# Mutating an antibody Fv against a nucleotidyltransferase domain

Target, an alphaproteobacterial polymerase beta nucleotidyltransferase domain-containing protein: MAVTRSVAVYGFGSAFAKIGTPKIVANDVDLLILHQGVNLDSCRFAIACKRYLQDSVTYAHITMLSNTEEKHCQFIKTAQAVRLGTIHEACIGGDLKLLQRALRLLASPCKSHD

Starting Fv: VH: EVQLVQSGAELKKPGESLKISCKASGYSFTSKTIVWVRQMPGEGLEWMGSIYPGDSDTRYSLSFEGRVTFSVDKSTTTAYLQWSSLKVSDSAIYYCARTAVLENGGVVLAPWGQGTLVTVSS VL: DIVMTQSPSSLSASVGDRVTITCRASQSSNYLFNWYQQKPGKAPKVLIYAASTLASGIPSRFSGSGSGSHFTLTISSLQPEDFATYYCQELSLDVLFTFGQGTKVEIK

Computed backbone of the complex, before any changes:
Amino acid sequence: MAVTRSVAVYGFGSAFAKIGTPKIVANDVDLLILHQGVNLDSCRFAIACKRYLQDSVTYAHITMLSNTEEKHCQFIKTAQAVRLGTIHEACIGGDLKLLQRALRLLASPCKSHD
Amino acid sequence: EVQLVQSGAELKKPGESLKISCKASGYSFTSKTIVWVRQMPGEGLEWMGSIYPGDSDTRYSLSFEGRVTFSVDKSTTTAYLQWSSLKVSDSAIYYCARTAVLENGGVVLAPWGQGTLVTVSS
Amino acid sequence: DIVMTQSPSSLSASVGDRVTITCRASQSSNYLFNWYQQKPGKAPKVLIYAASTLASGIPSRFSGSGSGSHFTLTISSLQPEDFATYYCQELSLDVLFTFGQGTKVEIK
């Protein structure tokens, strides 16, 4: 059975503490990639997505967890991580653009002169 | 239990000032954003803006910037919405709501206050 | 600017009908997409969050789907308590929060 490969991307830490108000200029941004982790292809896809995000958002600190690891540690609930989107294998370019746009707005170090 | 309890209905005349309140309880007031939403009679929901009580950092939607002021009082865990000079077109129901991060990382507005009806007429 | 357009603006339906409401964003977004139900005189309540996740306590006849710029709320078998106005809502980084104009579901 073919499984459509995708990863969920979450934000956590100080950059995401103030949902719905003007962005705090953050020196770094904490991201989580949650991947299926059910076979080699899903893990390889998750690693590729990490590279794409890291290349686009060089200030990001990116953590990866499989669905199984997340069930065990409950990181998303504990960190109150915010879901930012999903990168689908069929739509990588478009999905990445949406994430990059969001992350660029959050991490602007010169927000006050706008 | 997380609750937002709003002040009662207001009957005002054009040009008067008004400050309505949203009392929060059951959670750490400084840790979650408060959102204000207007609903004009027979119309939909309209985001007015947001305030983070931890530092009073505030964002107004373009339609409301310069027309209203948000504030908070941390000691009473109360958020405020105020006008310096009301217009008849300000007649509406005003809701406060809290942001909530749910399991799976979704962000919603919950809970909502019960709404404050503001009627401005001569 | 992101504009959320719901379709239809209103509809009339009978108990037991399958109801579908669509919401279209002017830009593609996967950030956060929610559905709310509002009954007359009451504050809105969350039905669906993150496009397809059913909120706690909401009956399974409600479902959400979609991604990008096109989202759908479905009520598989309309019940008397489902006559209400439904709003889509997106958390947009450009505007922060955007509501659709609403869809009023009325009894036929």

Binder residues are marked HC (heavy chain) or LC (light chain) and numbered sequentially along each chain; unmarked residues are the target's. All structures and binding outcomes here were computed, and none came from an assay.

The site comprised a loop from Phe16 to Lys23, a stretch from Gln80 to Thr86 that becomes a strand, and nearby helices. At the start, HC Asp55 and HC Asp57 formed salt bridges with Lys18, while HC Thr33 and HC Ser50 hydrogen-bonded to the loop's backbone. Each mutant was made from the baseline, the best design so far.

## 1. HC I51A

HC Ile51, in CDR-H2, only grazed Thr21. For the mutant, predicted affinity stayed level with the baseline. Alanine grazed Thr21 too, suggesting that the larger side chain had contributed little. Elsewhere, HC Glu103 gained a salt bridge with Lys77.

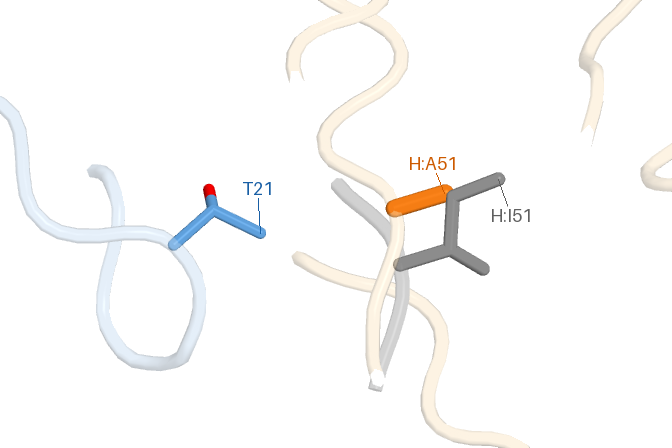
HC I51A near Thr21, with the old side chain gray, the new one orange and target residues blue. Each close-up shows one of several predicted models, with close polar atoms joined by dashes; the discussion ignores those that don't recur across predictions.

## 2. HC Y52I, HC G105D, HC V107L

HC Tyr52 packed against Lys18. In CDR-H3, HC Gly105 made a backbone-to-backbone hydrogen bond with Arg83, and HC Val107 rested on Val82. There was reason to expect far weaker binding from this mutant. No reliable pose emerged, and with three contacts altered together, the cause could not be assigned.

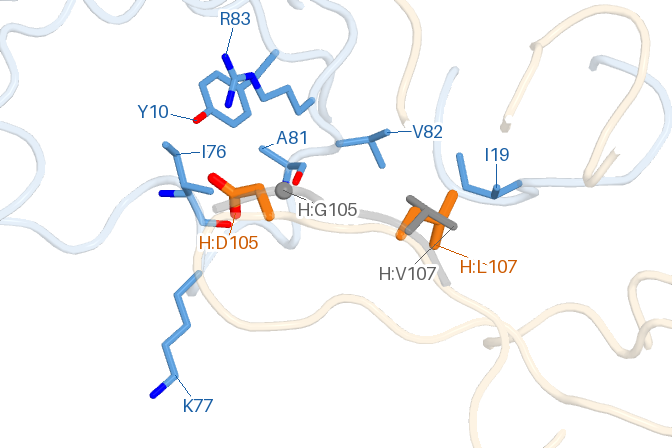
HC G105D and HC V107L overlaid on the earlier pose, near Ile19, Val82 and Arg83.

## 3. HC K32L, HC T58P, LC Y31K

HC Lys32 hydrogen-bonded to Gln80, HC Thr58 brushed Pro22, and LC Tyr31 lay against Leu84. Versus the baseline, the mutant was predicted to bind far worse, and its placement was uncertain. Leucine's side chain cannot hydrogen-bond, proline constrains the backbone, and lysine would bring charge near Arg83; any could have mattered.

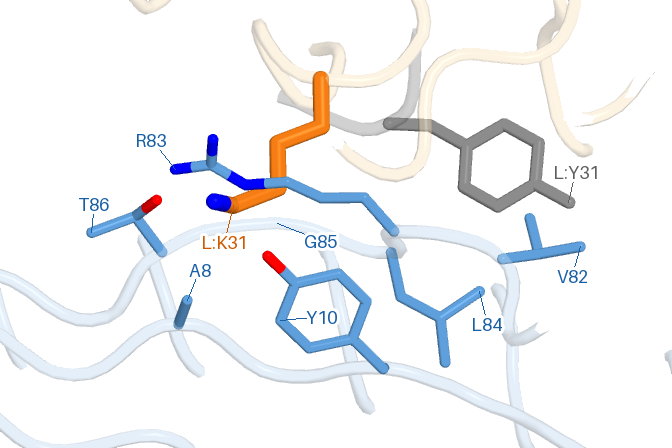
LC Y31K overlaid on the earlier pose, near Arg83, Leu84 and Gly85.

## 4. LC N30Y

LC Asn30, in CDR-L1, packed against Leu98. Here the mutation kept predicted binding steady. Tyrosine found no lasting partner, while HC Val107 reached Ile19 and LC Val95 reached Gly20 and Thr21. The Leu98 contact seemed dispensable.

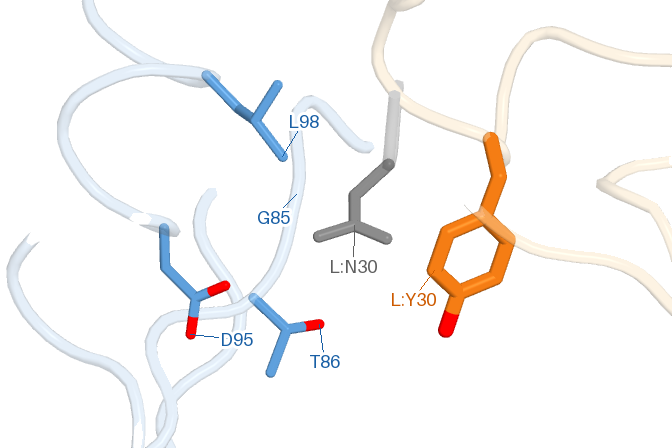
LC N30Y with Thr86, Asp95 and Leu98.

## 5. HC S31I

HC Ser31, in CDR-H1, lay just within reach of Ala17. The mutant's computed affinity stayed about level. Isoleucine made equally little contact, so its added hydrophobic surface probably had nothing to bury against.

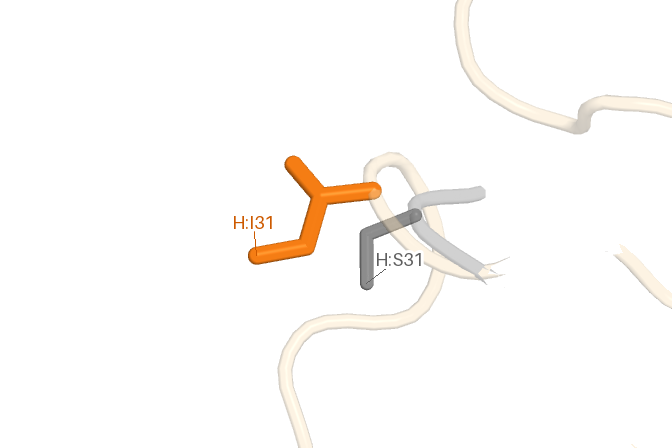
HC S31I, with no target residue close enough to be drawn.

## 6. HC D57I, HC G105I, LC N30L

HC Asp57 paired with Lys18, HC Gly105 bonded to the Arg83 backbone, and LC Asn30 touched Leu98. Binding was expected to be far weaker, and no dependable pose was found. Removing a salt-bridge partner or crowding the strand with a branched side chain could each have been responsible.

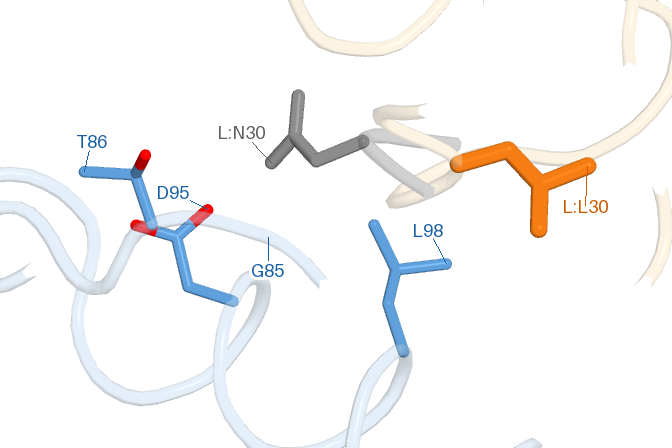
LC N30L overlaid on the earlier pose, near Thr86, Asp95 and Leu98.

## 7. HC G105L, LC S29T

HC Gly105 sat against the strand at Arg83, and LC Ser29 skimmed Leu98. Versus the baseline, the pair was predicted to bind far worse, without a trustworthy pose. Every replacement of HC Gly105 had now accompanied such a loss. The backbone pairing may need glycine's small size or flexibility, although this position was never mutated alone.

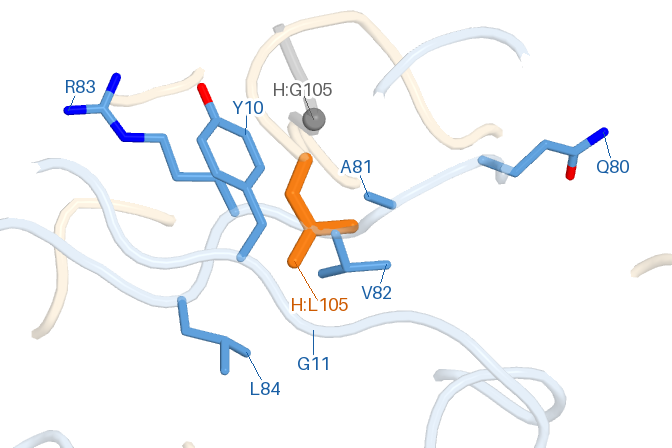
HC G105L overlaid on the earlier pose, near Tyr10, Val82 and Arg83.

## 8. LC Y31L

LC Tyr31 packed against Leu84. Here the mutation left modelled binding essentially unchanged. Leucine settled against Ala102 instead, apparently trading one hydrophobic contact for another, and the salt bridge from HC Glu103 to Lys77 appeared again.

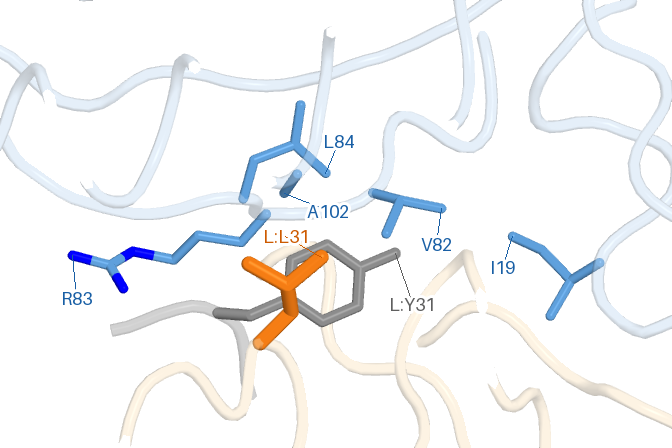
LC Y31L with Val82, Leu84 and Ala102.

## 9. LC N30M, LC L96I

LC Asn30 touched Leu98, and LC Leu96, in CDR-L3, covered Gly20 and Thr21. Predicted affinity stayed level with the baseline. Neither new side chain held a consistent contact, while LC Leu93 picked up Leu106. Both positions appeared peripheral.

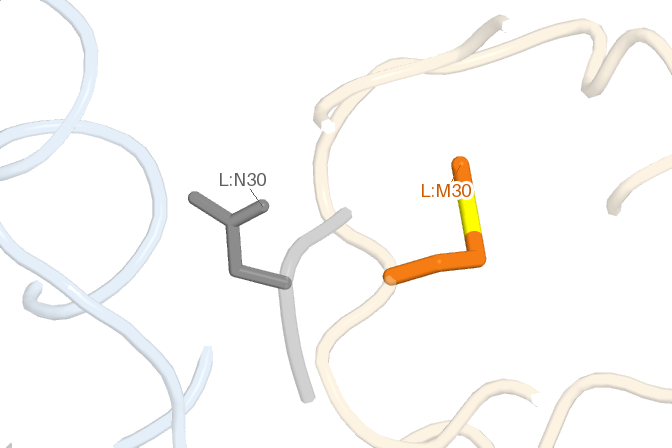
LC N30M, with the old binder overlaid on the new pose and no target residue close enough to be drawn.

## 10. HC V107A

HC Val107 rested on Val82. There was reason to expect neither stronger nor weaker binding. Alanine only grazed Ile19 and Val82, and LC Gln27 gained contact with Arg101. HC Val101, which also packed on Val82 in the baseline, may have cushioned the loss.

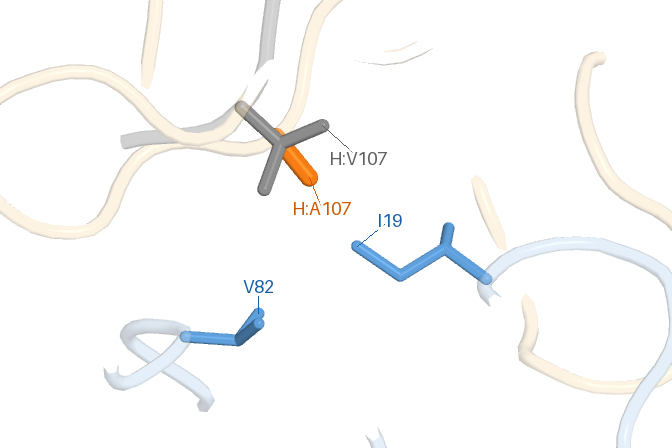
HC V107A with Ile19 and Val82.

## 11. HC Y52F, LC Y31N, LC L96V

HC Tyr52 lay against Lys18, LC Tyr31 against Leu84, and LC Leu96 against Gly20 and Thr21. The mutant was predicted to bind about as well as the baseline. Phenylalanine kept Lys18 and added Thr21, suggesting that the tyrosine hydroxyl was unnecessary. Asparagine only skimmed the strand, and valine had no steady contact.

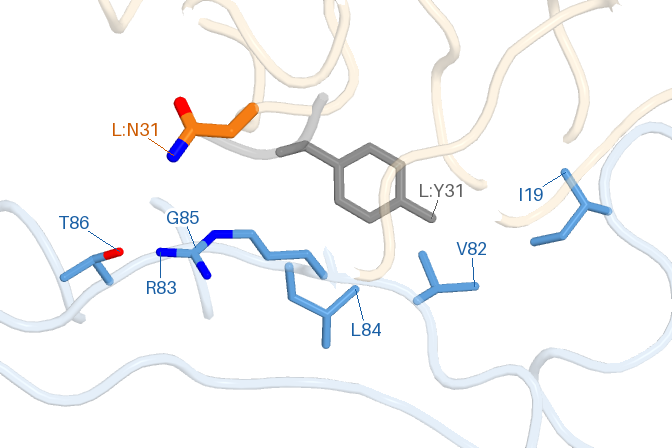
LC Y31N with Leu84, Gly85 and Thr86.

## 12. HC T58M, HC V101N

HC Thr58 brushed Pro22, and HC Val101, in CDR-H3, packed against Gln80 and Val82. Here the mutations raised predicted binding, and both entered the baseline. Asparagine gave up Val82 but stayed against Gln80 and hydrogen-bonded to its backbone, while methionine remained marginal. A short amide satisfying a backbone polar group was the likelier explanation, though neither mutation was tested alone.

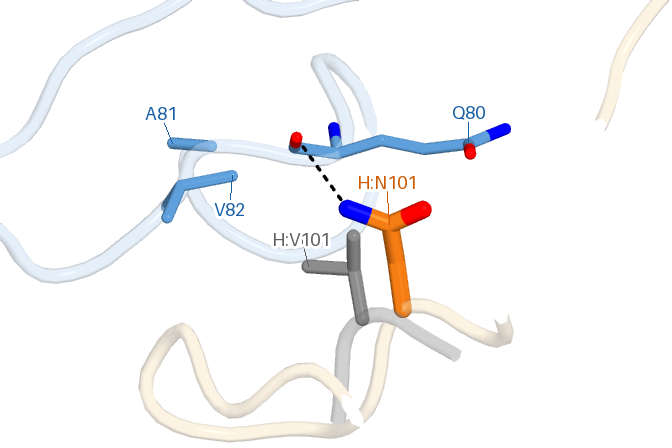
HC V101N with Gln80, Ala81 and Val82.

## 13. HC N104D

HC Asn104 made glancing contact with Tyr10, Ile76 and Arg83. For this mutant, predicted affinity rose, and it became the baseline. Aspartate itself still made little contact, but HC Glu103 formed its salt bridge with Lys77 and LC Phe97 reached Ile19. That bridge had also appeared in neutral mutants, so it hardly explained the gain alone. Added negative charge may have suited the surroundings of Lys77 and Arg83.

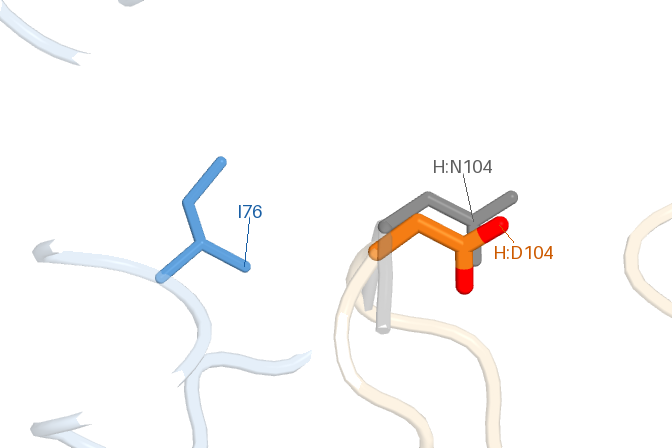
HC N104D beside Ile76.

## 14. HC I51Y, HC N101Q, LC L91Y

HC Ile51 grazed Thr21, HC Asn101 bonded to the Gln80 backbone, and LC Leu91 packed against Ile19. The mutant was expected to bind more weakly. Glutamine, one methylene longer, lost the hydrogen bond and lay against Ile19. LC Tyr91 left Ile19 and only brushed Val82, while HC Tyr51 stayed marginal. The lost bond was a plausible but unisolated cause.

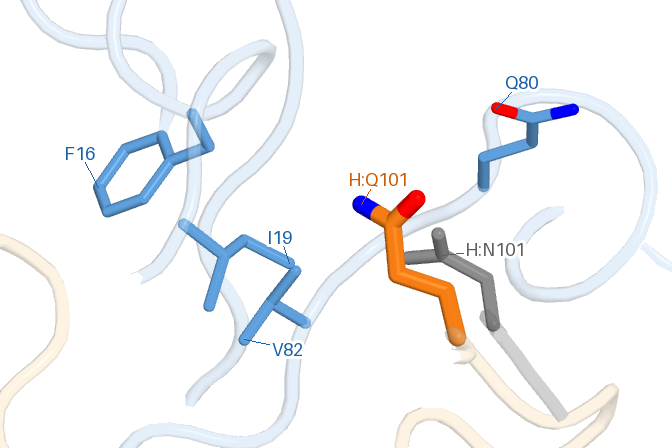
HC N101Q with Ile19, Gln80 and Val82.

## 15. HC V107A

HC Val107 still rested on Val82, now in a baseline carrying HC Met58, HC Asn101 and HC Asp104. Versus that baseline, the mutant was predicted to bind worse. As in mutant 10, alanine scarcely reached Ile19 or Val82. With HC Val101 gone, packing on Val82 may have depended more on HC position 107, making a once neutral mutation costly.

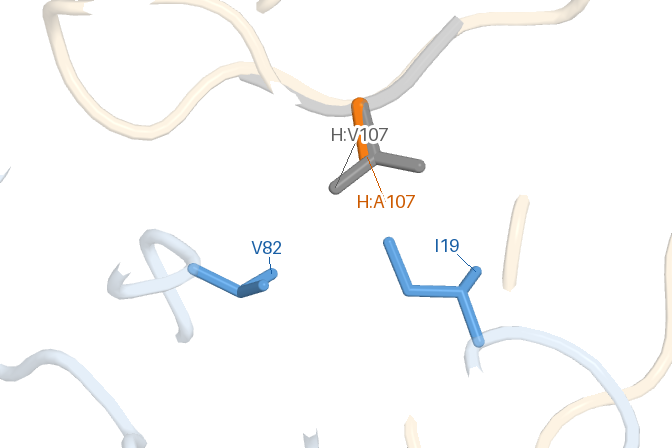
HC V107A in the later baseline, with Ile19 and Val82.

## 16. HC V107F, LC L32F, LC L91F

HC Val107 and LC Leu32 both packed against Val82, and LC Leu91 against Ile19. Here the mutations raised predicted binding, and all three were carried forward. HC Phe107 spanned Ile19 and Val82, LC Phe32 covered Leu84 and Ala102, and LC Phe91 only grazed Ile19. LC Ser29 gained a hydrogen bond to the Leu84 backbone, and LC Tyr31 gained one to Arg83. The rings probably filled this hydrophobic surface more completely, though their individual shares were unresolved.

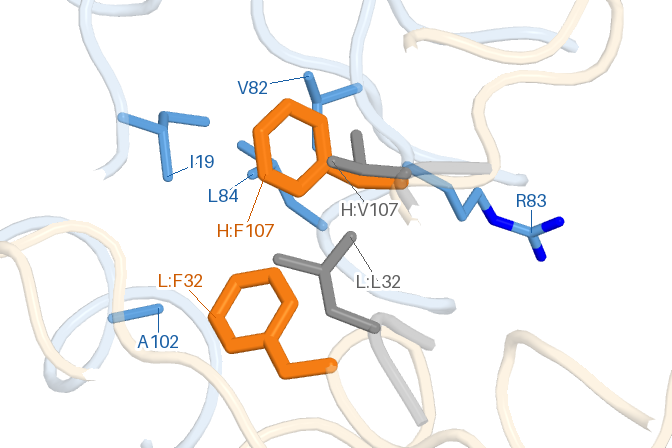
HC V107F and LC L32F with Ile19, Val82, Leu84 and Ala102.

## 17. HC E103F, HC D104F, LC S29V

HC Glu103 paired with Lys77, HC Asp104 skimmed Tyr10 and Ile76, and LC Ser29 bonded to the Leu84 backbone. Predicted affinity fell sharply, and no credible pose remained. Losing two acidic groups near Lys77, losing the serine hydroxyl, or adding bulk could all have contributed.

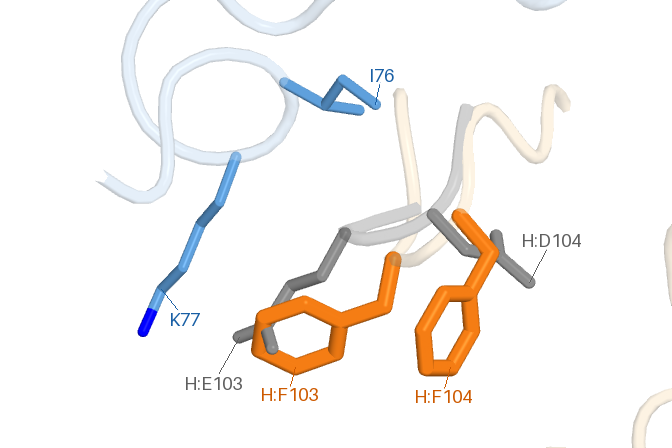
HC E103F and HC D104F overlaid on the earlier pose, near Ile76 and Lys77.

## The best design and what the target favored

Mutant 16 was the best overall, with a confidently modelled interface and far better predicted binding than the start. It carried HC T58M, HC V101N, HC N104D, HC V107F, LC L32F and LC L91F.

Final sequence: VH: EVQLVQSGAELKKPGESLKISCKASGYSFTSKTIVWVRQMPGEGLEWMGSIYPGDSDMRYSLSFEGRVTFSVDKSTTTAYLQWSSLKVSDSAIYYCARTANLEDGGFVLAPWGQGTLVTVSS VL: DIVMTQSPSSLSASVGDRVTITCRASQSSNYFFNWYQQKPGKAPKVLIYAASTLASGIPSRFSGSGSGSHFTLTISSLQPEDFATYYCQEFSLDVLFTFGQGTKVEIK

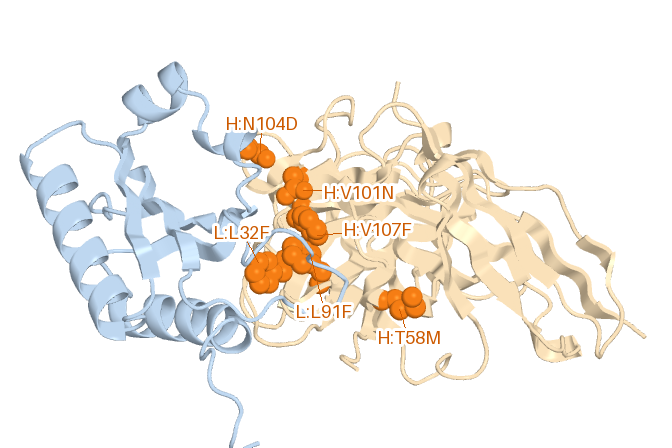
The final complex, with the target pale blue, the binder pale orange and side chains differing from the start as orange spheres.

The predictions favored large hydrophobic side chains over Ile19, Val82, Leu84 and Ala102, supplied by HC Phe107, LC Phe32 and LC Leu93. Around that patch they favored acidic groups: HC Asp55 and HC Asp57 at Lys18, beside an aromatic ring at HC position 52, and HC Glu103 at Lys77, with HC Asp104 next to it. Small residues suited the target's exposed backbone, with HC Asn101 at Gln80, HC Gly105 at Arg83, LC Ser29 at Leu84, and HC Thr33 and HC Ser50 along the loop.

The predictions argued against shrinking HC position 107 in the improved baseline. From combined mutations only, they also argued against replacing HC Gly105, lengthening HC Asn101, or exchanging charged contacts such as HC Lys32, HC Asp57 and HC Glu103 for hydrophobic ones. Extra bulk at peripheral positions, such as HC 31 and LC 30, brought no predicted gain.